Target, a Roadblock/LAMTOR2 domain-containing protein from a Candidatus Lokiarchaeota archaeon: MSKAEIEPKLAGIMSEIAEVEGIVAFDPKGDVISGQTIGGDDVQKIAKTASDLLPRLTLLGSSIQKGSPREVTIGLTKGYAIIVFGTKYSIMCFVGEDAKTQLGLLSRQIKEIAN

Starting design, a 94-residue minibinder: NSFDILYRALKRFFLRFQPGISETWADALAKSYVRAVKEGNYNVLLRALDALKNLVDAEEVQKLIDEVKSMVSKGASPSAIADEIIEFLKAVLS

Folding the sequences together gives this model.
């Protein structure tokens, strides 16, 4: 899926789902394909940091005999992050504290774009 | 109608001042700012306004932030806060 196809879908999620504060798609090397945050965050640094989690999550999945990571949800003191590891690229989204009930919807929509 | 005016001003602002931003992202970002004002998500709004310091004169942005904080503490309506941001954007875009 090209940047031209993915960007409108990411922008739709950011603009239409309450409390989404940022969304970034990145390739397996951690390089940003497209992304934006409301707070002016460094999307390249976010993507690289999120990408760097993959080796550790892979080791964990192997250690418990459950295979490769598909998704991680991170509870944080001021919000939540979801990372979906797709076959061609990955997508990370983050939200504020009040968006806990929307995590399931976000995960589903992000998976549709990533896969 | 203040929210519609704010949306249009923000979209013009991002297209003019944020290097390389696509029309698609400028639209989404403008909508996100408007939503933060409209729904009273002031923590999100103030983070968003602080990011404007990367695009235009940081001292002028700080004046806007201080005024918005004062307005919030006094119980100003979302439309009044939108009008204050609109005035800032018009000055910058002029």
């Amino acid at each position: 899926m090209s940047k031209a196809e993915i960007e409108p879908k990411l922008a739709g999620i950011m603009s239409e789902i309450a409390e989404v504060e940022g969304i970034v798609a990145f390739d397996p090397k951690g390089d940003v394909i497209s992304g934006q945050t409301i707070g002016g965050d460094d999307v390249q640094k976010i993507a690289k940091t999120a990408s760097d989690l993959l080796p550790r999550l892979t080791l964990l999945g192997s250690s418990i005999q459950k295979g490769s990571p598909r998704e991680v949800t991170i509870g944080l003191t001021k919000g939540y992050a979801i990372i979906v590891f797709g076959t061609k690229y990955s997508i990370m989204c983050f939200v504020g504290e009040d968006a806990k009930t929307q995590l399931g919807l976000l995960s589903r929509q992000i998976k549709e774009i990533a896969n | 109608n203040s929210f519609d005016i704010l949306y249009r001003a923000l979209k013009r602002f991002f297209l003019r001042f944020q290097p390389g931003i696509s029309e698609t992202w400028a639209d989404a970002l403008a909508k996100s700012y408007v939503r933060a004002v409209k729904e009273g998500n002031y923590n999100v709004l103030l983070r968003a306004l602080d990011a404007l310091k990367n695009l235009v004169d940081a001292e002028e942005v700080q004046k806007l932030i201080d005024e918005v904080k004062s307005m919030v503490s006094k119980g100003a309506s979302p439309s009044a806060i939108a009008d204050e941001i609109i005035e800032f954007l018009k000055a910058v875009l002029s």

The site covered a helical stretch of the target from Glu7 to Glu16, strand residues including Glu21 and Ser34 to Thr37, and loops carrying Ala18, Ile38, Gly39, Gly40 and Asp98. The binder met it mainly with its second and third helices. All structures and binding changes described here came from computational prediction, and none was observed in an experiment.

Round 1 introduced A51F, and predicted affinity stayed about the same. Ala51, in the binder's third helix, had rested against the target's Gly39. Phenylalanine extended the contact to Gly40, and the binder's Tyr33 gained a hydrogen bond to the backbone of target Ile38. Glycines leave room for a ring to lie against the backbone, but the added contact brought no clear benefit, and the starting design was kept.

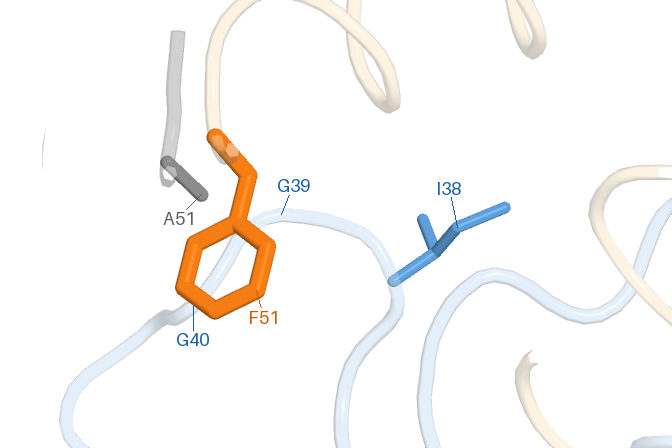
A51F, with the old side chain in gray, the new one in orange and the target's Ile38, Gly39 and Gly40 in blue. Only one of the repeated predictions is pictured each time, with dashes for its possible hydrogen bonds; the discussion ignores those that don't recur across predictions.

In round 2, W25L caused a large predicted loss. Trp25, in the binder's second helix, had hydrogen-bonded to the target's Glu7 and Ser34 and packed against Glu7, Leu10, Ala11, Met14, Ile23, Gly35 and Gln36. Leucine reached only Glu7, Ala11 and Gln36. It was probably too small to fill this largely hydrophobic pocket between helix and strand, and the mutation was dropped.

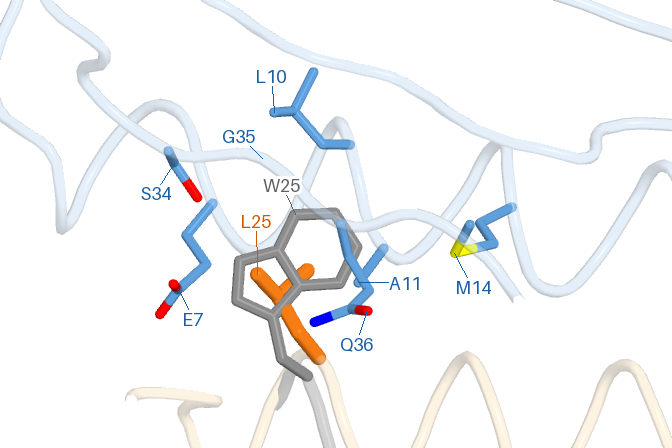
W25L among the target's Glu7, Leu10, Ala11, Met14, Ser34, Gly35 and Gln36.

Computed binding went down with L29F in round 3. One helical turn beyond Trp25, the binder's Leu29 had touched the target's Gln36 and Ile38, and phenylalanine added Met14 and Thr37. Binder Gln18 and Val44 also gained contacts, but Arg35 lost its hydrogen bond to the backbone of target Glu16. The larger ring may have shifted how the helix sat, so leucine stayed.

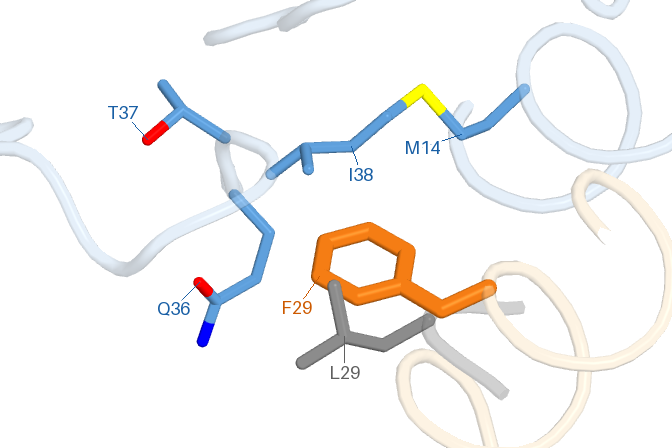
L29F beside the target's Met14, Gln36, Thr37 and Ile38.

Round 4, R47F, left predicted affinity essentially unchanged. Arg47, in the binder's third helix, had formed a salt bridge with the target's Glu21, whereas phenylalanine lay against Ile38 and Gly39. The new packing may have made up for the lost charge pair, but with nothing gained overall, arginine was retained.

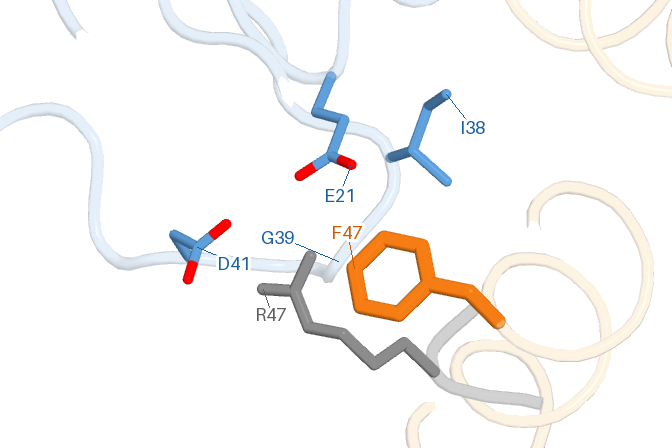
R47F with the target's Glu21, Ile38, Gly39 and Asp41.

Round 5 brought Q18D and a predicted gain. Gln18, in a binder loop, had only grazed the target's Gln36, and aspartate made no stable contact with the target at all. The contacts therefore did not explain the result. The Asp18 variant became the best design so far.

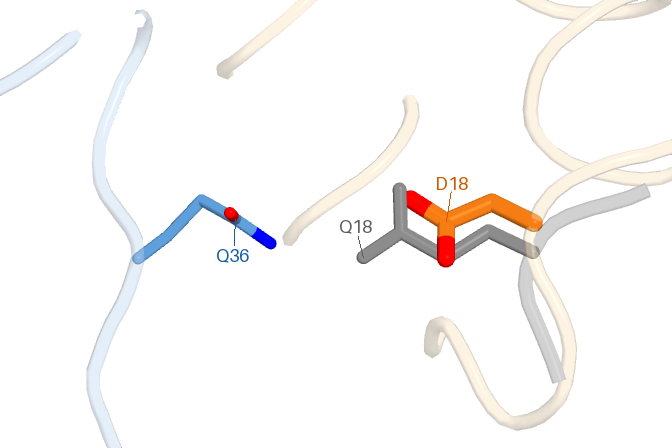
Q18D near the target's Gln36.

With W25F in round 6, predicted affinity increased. Phenylalanine gave up tryptophan's hydrogen bonds to the target's Glu7 and Ser34 and its contact with Ile23, but still covered Glu7, Leu10, Ala11, Met14, Gly35 and Gln36. Nearby, binder Asp18 gained a hydrogen bond to target Gln36, Ile21 came against the same residue, and Leu29 reached target Met14. Binder Lys31, Tyr33 and Arg35 lost packing contacts. Taken with the leucine result, this suggested that the pocket needed a broad aromatic ring more than it needed hydrogen bonds. Phe25 was carried forward.

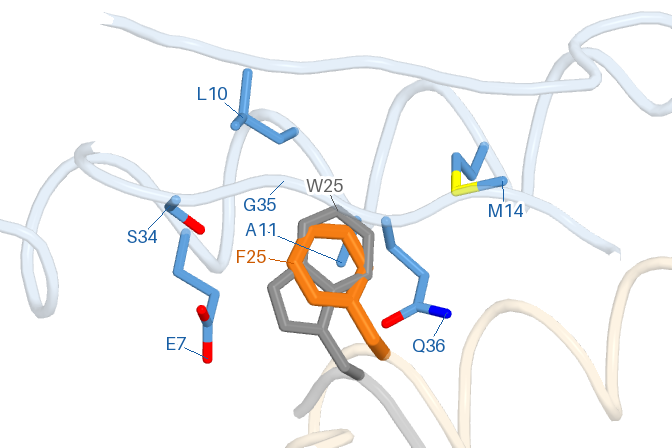
W25F among the target's Glu7, Leu10, Ala11, Met14, Ser34, Gly35 and Gln36.

R47W, in round 7, sent computed binding down sharply. The binder's arginine had both packed against the target's Glu21 and paired with its charge, while tryptophan lay against Asp98 instead. Binder Leu29 lost contact with target Gln36, and Asn54 lost a hydrogen bond to the backbone of target Gly39. Since phenylalanine had been tolerated here, the missing salt bridge was unlikely to be the whole cause, and the bulkier ring may have unsettled its surroundings. Arg47 remained.

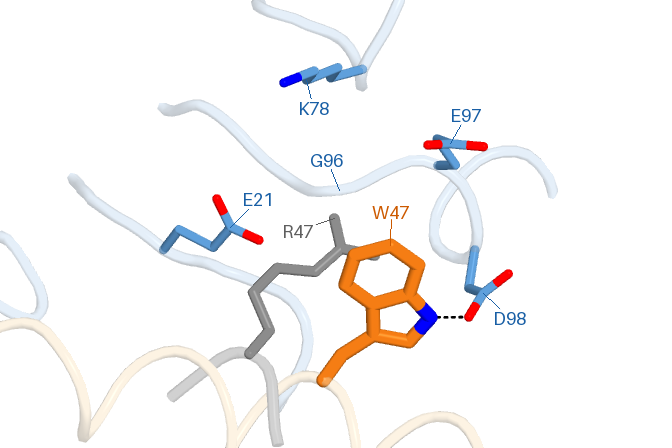
R47W with the target's Glu21, Lys78, Gly96, Glu97 and Asp98.

Round 8 combined F25L+R47Y and produced a large predicted loss. The binder could not be placed on the target with confidence, so no new contacts could be read. The pair removed both the aromatic ring in the pocket and the salt bridge to target Glu21. Leucine at binder position 25 had already fared badly, but the two effects could not be separated here, and both mutations were discarded.

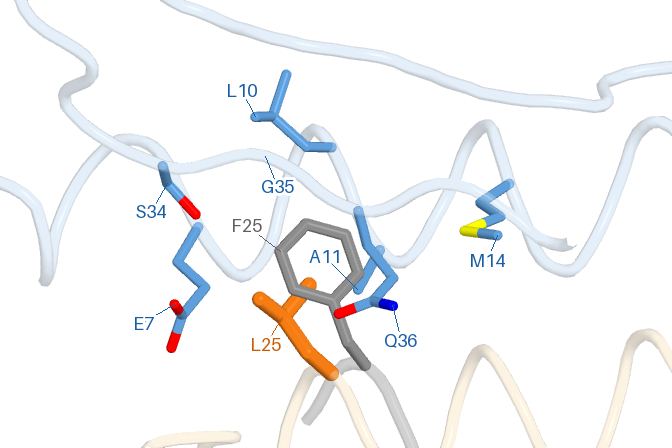
F25L with the target's Glu7, Leu10, Ala11, Met14, Ser34, Gly35 and Gln36.

Predicted affinity decreased in round 9 with S22N. Ser22, in the loop leading into the binder's second helix, had hydrogen-bonded to the target's Glu7, and asparagine did the same. Nothing in the contacts accounted for the difference, although serine's short hydroxyl may have suited the local geometry better. Serine was kept.

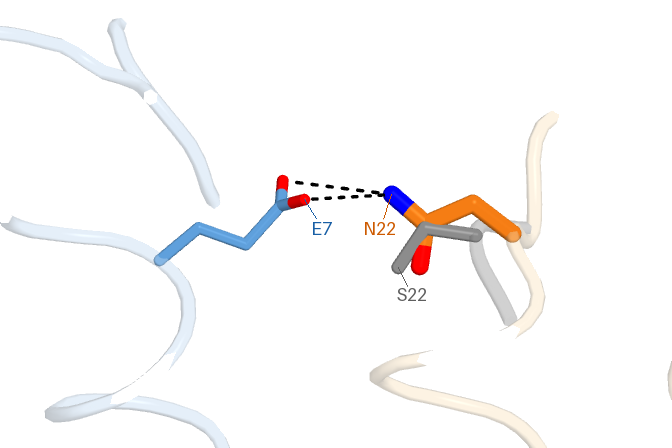
S22N next to the target's Glu7.

Round 10 tested A51L, a predicted loss. In the best design so far, binder Ala51 sat against the target's Ile38. Leucine held that contact and also reached target Glu21, placing a nonpolar group near the partner of binder Arg47. The Leu29 contact with target Gln36 and the Asn54 hydrogen bond to target Gly39 both disappeared. Crowding in this direction may have displaced the binder, and the mutation was not adopted.

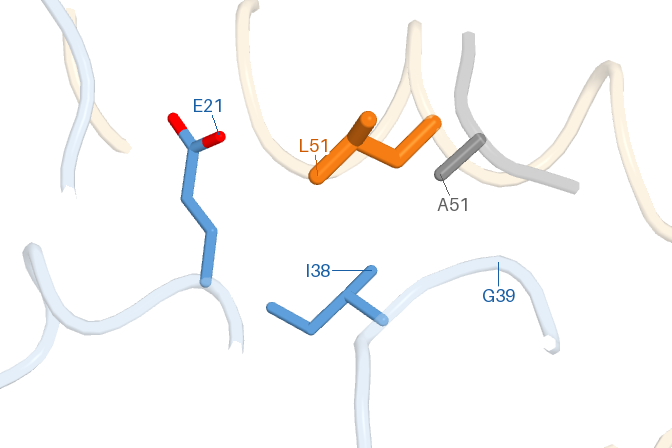
A51L beside the target's Glu21, Ile38 and Gly39.

Computed binding went up in round 11 with A48K. Ala48, in the binder's third helix, had made only marginal contact with the target's Ile38. Lysine stretched to target Ala18, packing against it and hydrogen-bonding to its backbone. A long chain tipped with an amine is well suited to reaching an exposed loop carbonyl, and its charge may have complemented this acidic region. Binder Asn41 gained a hydrogen bond to target Glu19, and Lys31 and Arg35 recovered their packing, though Leu55 slipped away from target Gly39. Lys48 joined the best design so far.

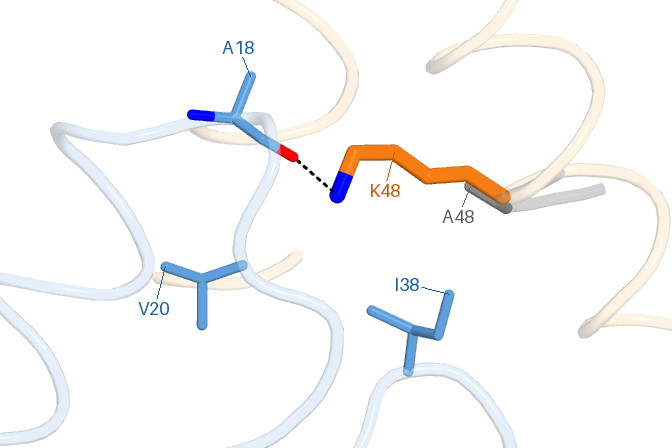
A48K with the target's Ala18, Val20 and Ile38.

In round 12, A51Q lowered predicted affinity. Glutamine kept alanine's contact with the target's Ile38 and added packing and a hydrogen bond to Glu21. Binder Ala28 and Asn54 gained packing too, but Leu29 lost target Gln36, Asn43 lost its hydrogen bond to target Asp98, and Lys48 no longer packed against target Ala18. Both side chains that had reached from position 51 toward Glu21, one polar and one nonpolar, had been unfavorable, whereas the tolerated phenylalanine had lain over the glycines. Direction may have mattered more than size, and alanine stayed.

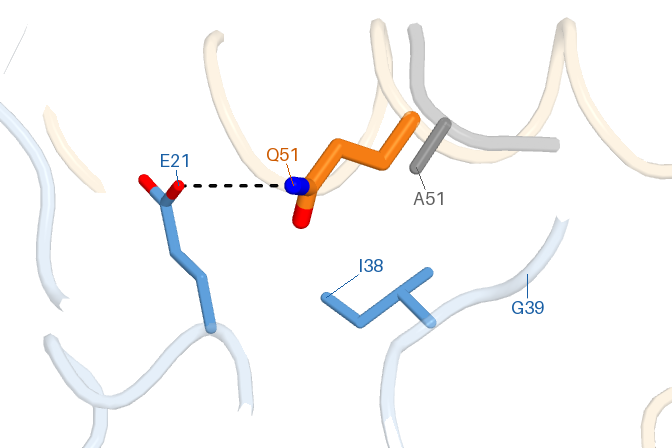
A51Q beside the target's Glu21, Ile38 and Gly39.

Round 13 paired V44S+L55F, both in the binder's third helix, for a predicted gain. Val44 had touched the target's Ala18 and Glu19, and the smaller, polar serine touched only Ala18. Leu55 had hardly reached target Gly39, while phenylalanine lay across Gly39 and Gly40. Binder Phe25 lost contact with target Met14, and Arg35 with target Ala18. A flat ring on the glycine backbone and less nonpolar surface beside a glutamate were both plausible benefits, but neither mutation was tested alone. The two were carried forward together.

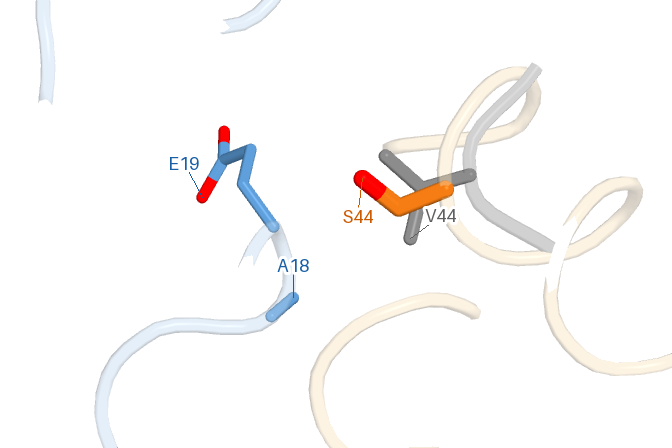
V44S next to the target's Ala18 and Glu19.

F25W in round 14 made no appreciable difference to computed binding. Tryptophan restored the hydrogen bonds to the target's Glu7 and Ser34 and added packing against Met14 and Ile23, while binder Asp18 lost its hydrogen bond to target Gln36. The earlier advantage of phenylalanine thus seemed to depend on the rest of the design, with either ring able to serve the pocket. Phe25 was retained.

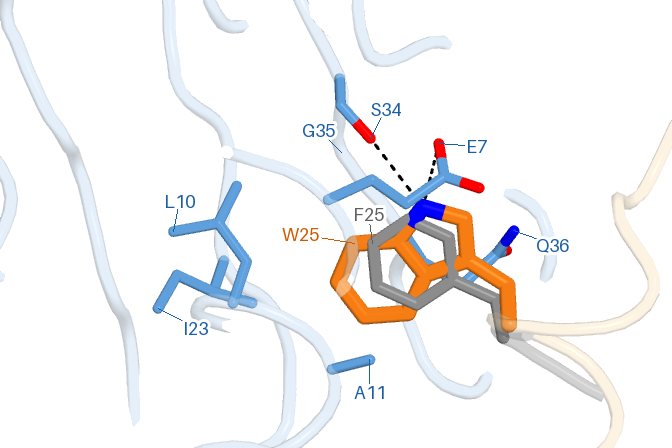
F25W among the target's Glu7, Leu10, Ala11, Ile23, Ser34, Gly35 and Gln36.

Round 15 made R35K+F55H, and predicted affinity held roughly level. Arg35, in the binder's second helix, had hydrogen-bonded to the backbone of the target's Ser15 and Glu16, whereas lysine kept only the packing against Glu16. Histidine at binder position 55 merely brushed target Ile38, Gly39 and Gly40. The thinner contacts cost little, hinting that neither was essential, although the pairing hid their separate effects. Neither mutation was kept.

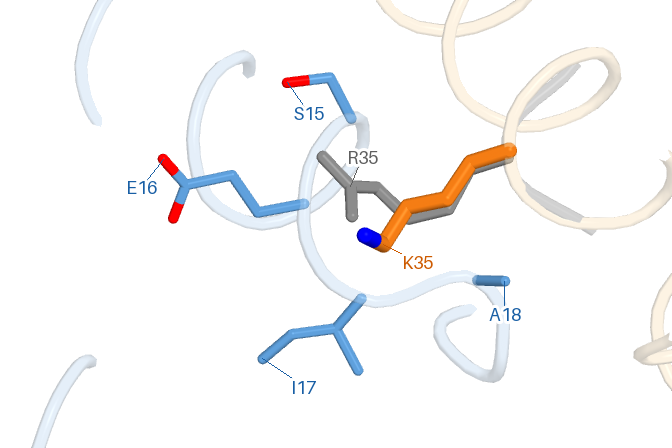
R35K with the target's Ser15, Glu16, Ile17 and Ala18.

With K48Q in round 16, computed binding scarcely moved. Glutamine gave up lysine's hydrogen bond to the backbone of target Ala18 and only skimmed Ala18 and Ile38. This cast doubt on that bond, or the positive charge, as the sole reason for the earlier gain. A longer polar side chain may have been enough at this binder position, but lysine stayed in place.

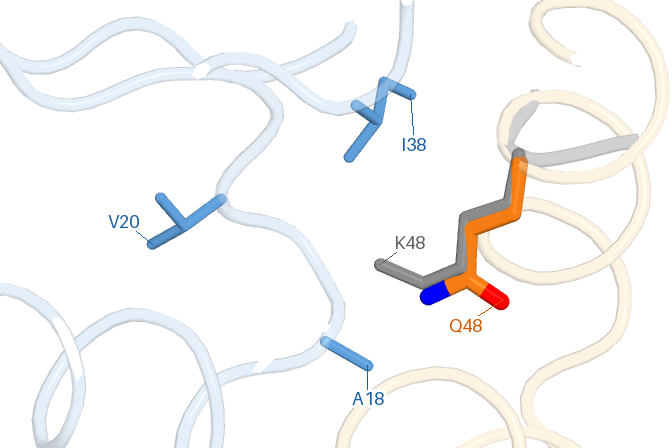
K48Q with the target's Ala18, Val20 and Ile38.

Round 17, D18Y+F25W, gave neither a predicted gain nor a loss. Binder Asp18 had hydrogen-bonded only to the target's Gln36, while tyrosine packed against and hydrogen-bonded to Gln36, Thr37 and Gly40. Tryptophan again made its bonds to target Glu7 and Ser34, and binder Leu29 lost contact with Gln36. F25W alone had been neutral, so tyrosine apparently added little, perhaps because exposed polar groups trade bonds with water for bonds with the target. The best design so far was unchanged.

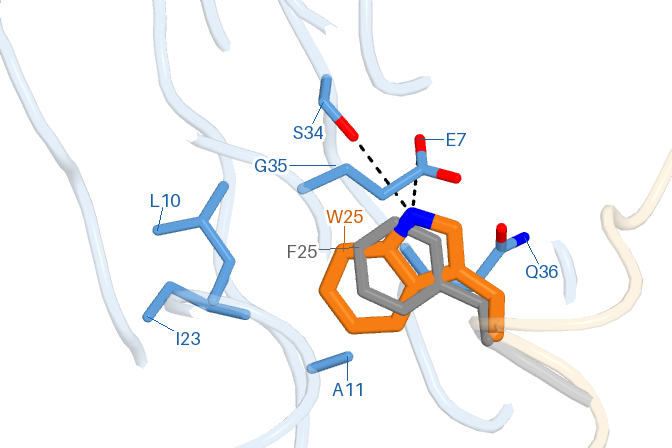
F25W with the target's Glu7, Leu10, Ala11, Ile23, Ser34, Gly35 and Gln36.

In round 18, I21K led to a predicted loss. Ile21, in a binder loop, had packed against the target's Gln36. Lysine kept that contact and added a hydrogen bond to the same residue. The bond may not have repaid the cost of confining a flexible, charged side chain where a compact hydrophobic one had been, and isoleucine was kept.

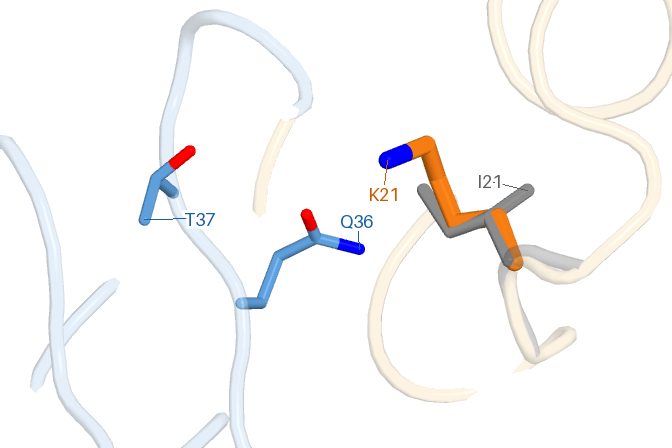
I21K beside the target's Gln36 and Thr37.

The best design overall came from round 13 and carried Q18D+W25F+V44S+A48K+L55F. It showed a large predicted gain over the start, and its interface was modelled with confidence.

Final design: NSFDILYRALKRFFLRFDPGISETFADALAKSYVRAVKEGNYNSLLRKLDALKNFVDAEEVQKLIDEVKSMVSKGASPSAIADEIIEFLKAVLS

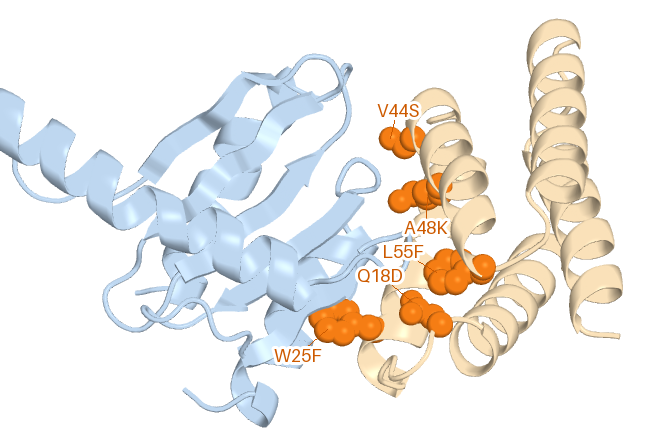
The final complex, with the target in pale blue, the binder in pale orange and the side chains that differ from the start as orange spheres.

Above all, the predictions favored an aromatic ring, phenylalanine or tryptophan, at binder position 25, filling the pocket lined by the target's Glu7, Leu10, Ala11, Gly35 and Gln36. Around it they favored serine at binder position 22 for target Glu7, isoleucine at 21 and aspartate at 18 beside target Gln36, and leucine at 29 against target Met14, Gln36 and Ile38. On the binder's third helix, they supported arginine at 47 facing target Glu21, a long polar residue such as lysine at 48 near target Ala18, and alanine at 51 against target Ile38. Ser44 and Phe55 were favored as a pair.

The predictions argued against leucine at binder position 25, tryptophan at 47, phenylalanine at 29, asparagine at 22, lysine at 21, and side chains at 51 that pushed toward the target's Glu21. Extra contacts were a poor guide on their own: several mutations added packing or hydrogen bonds and still lowered predicted affinity, often while neighboring binder residues lost their hold.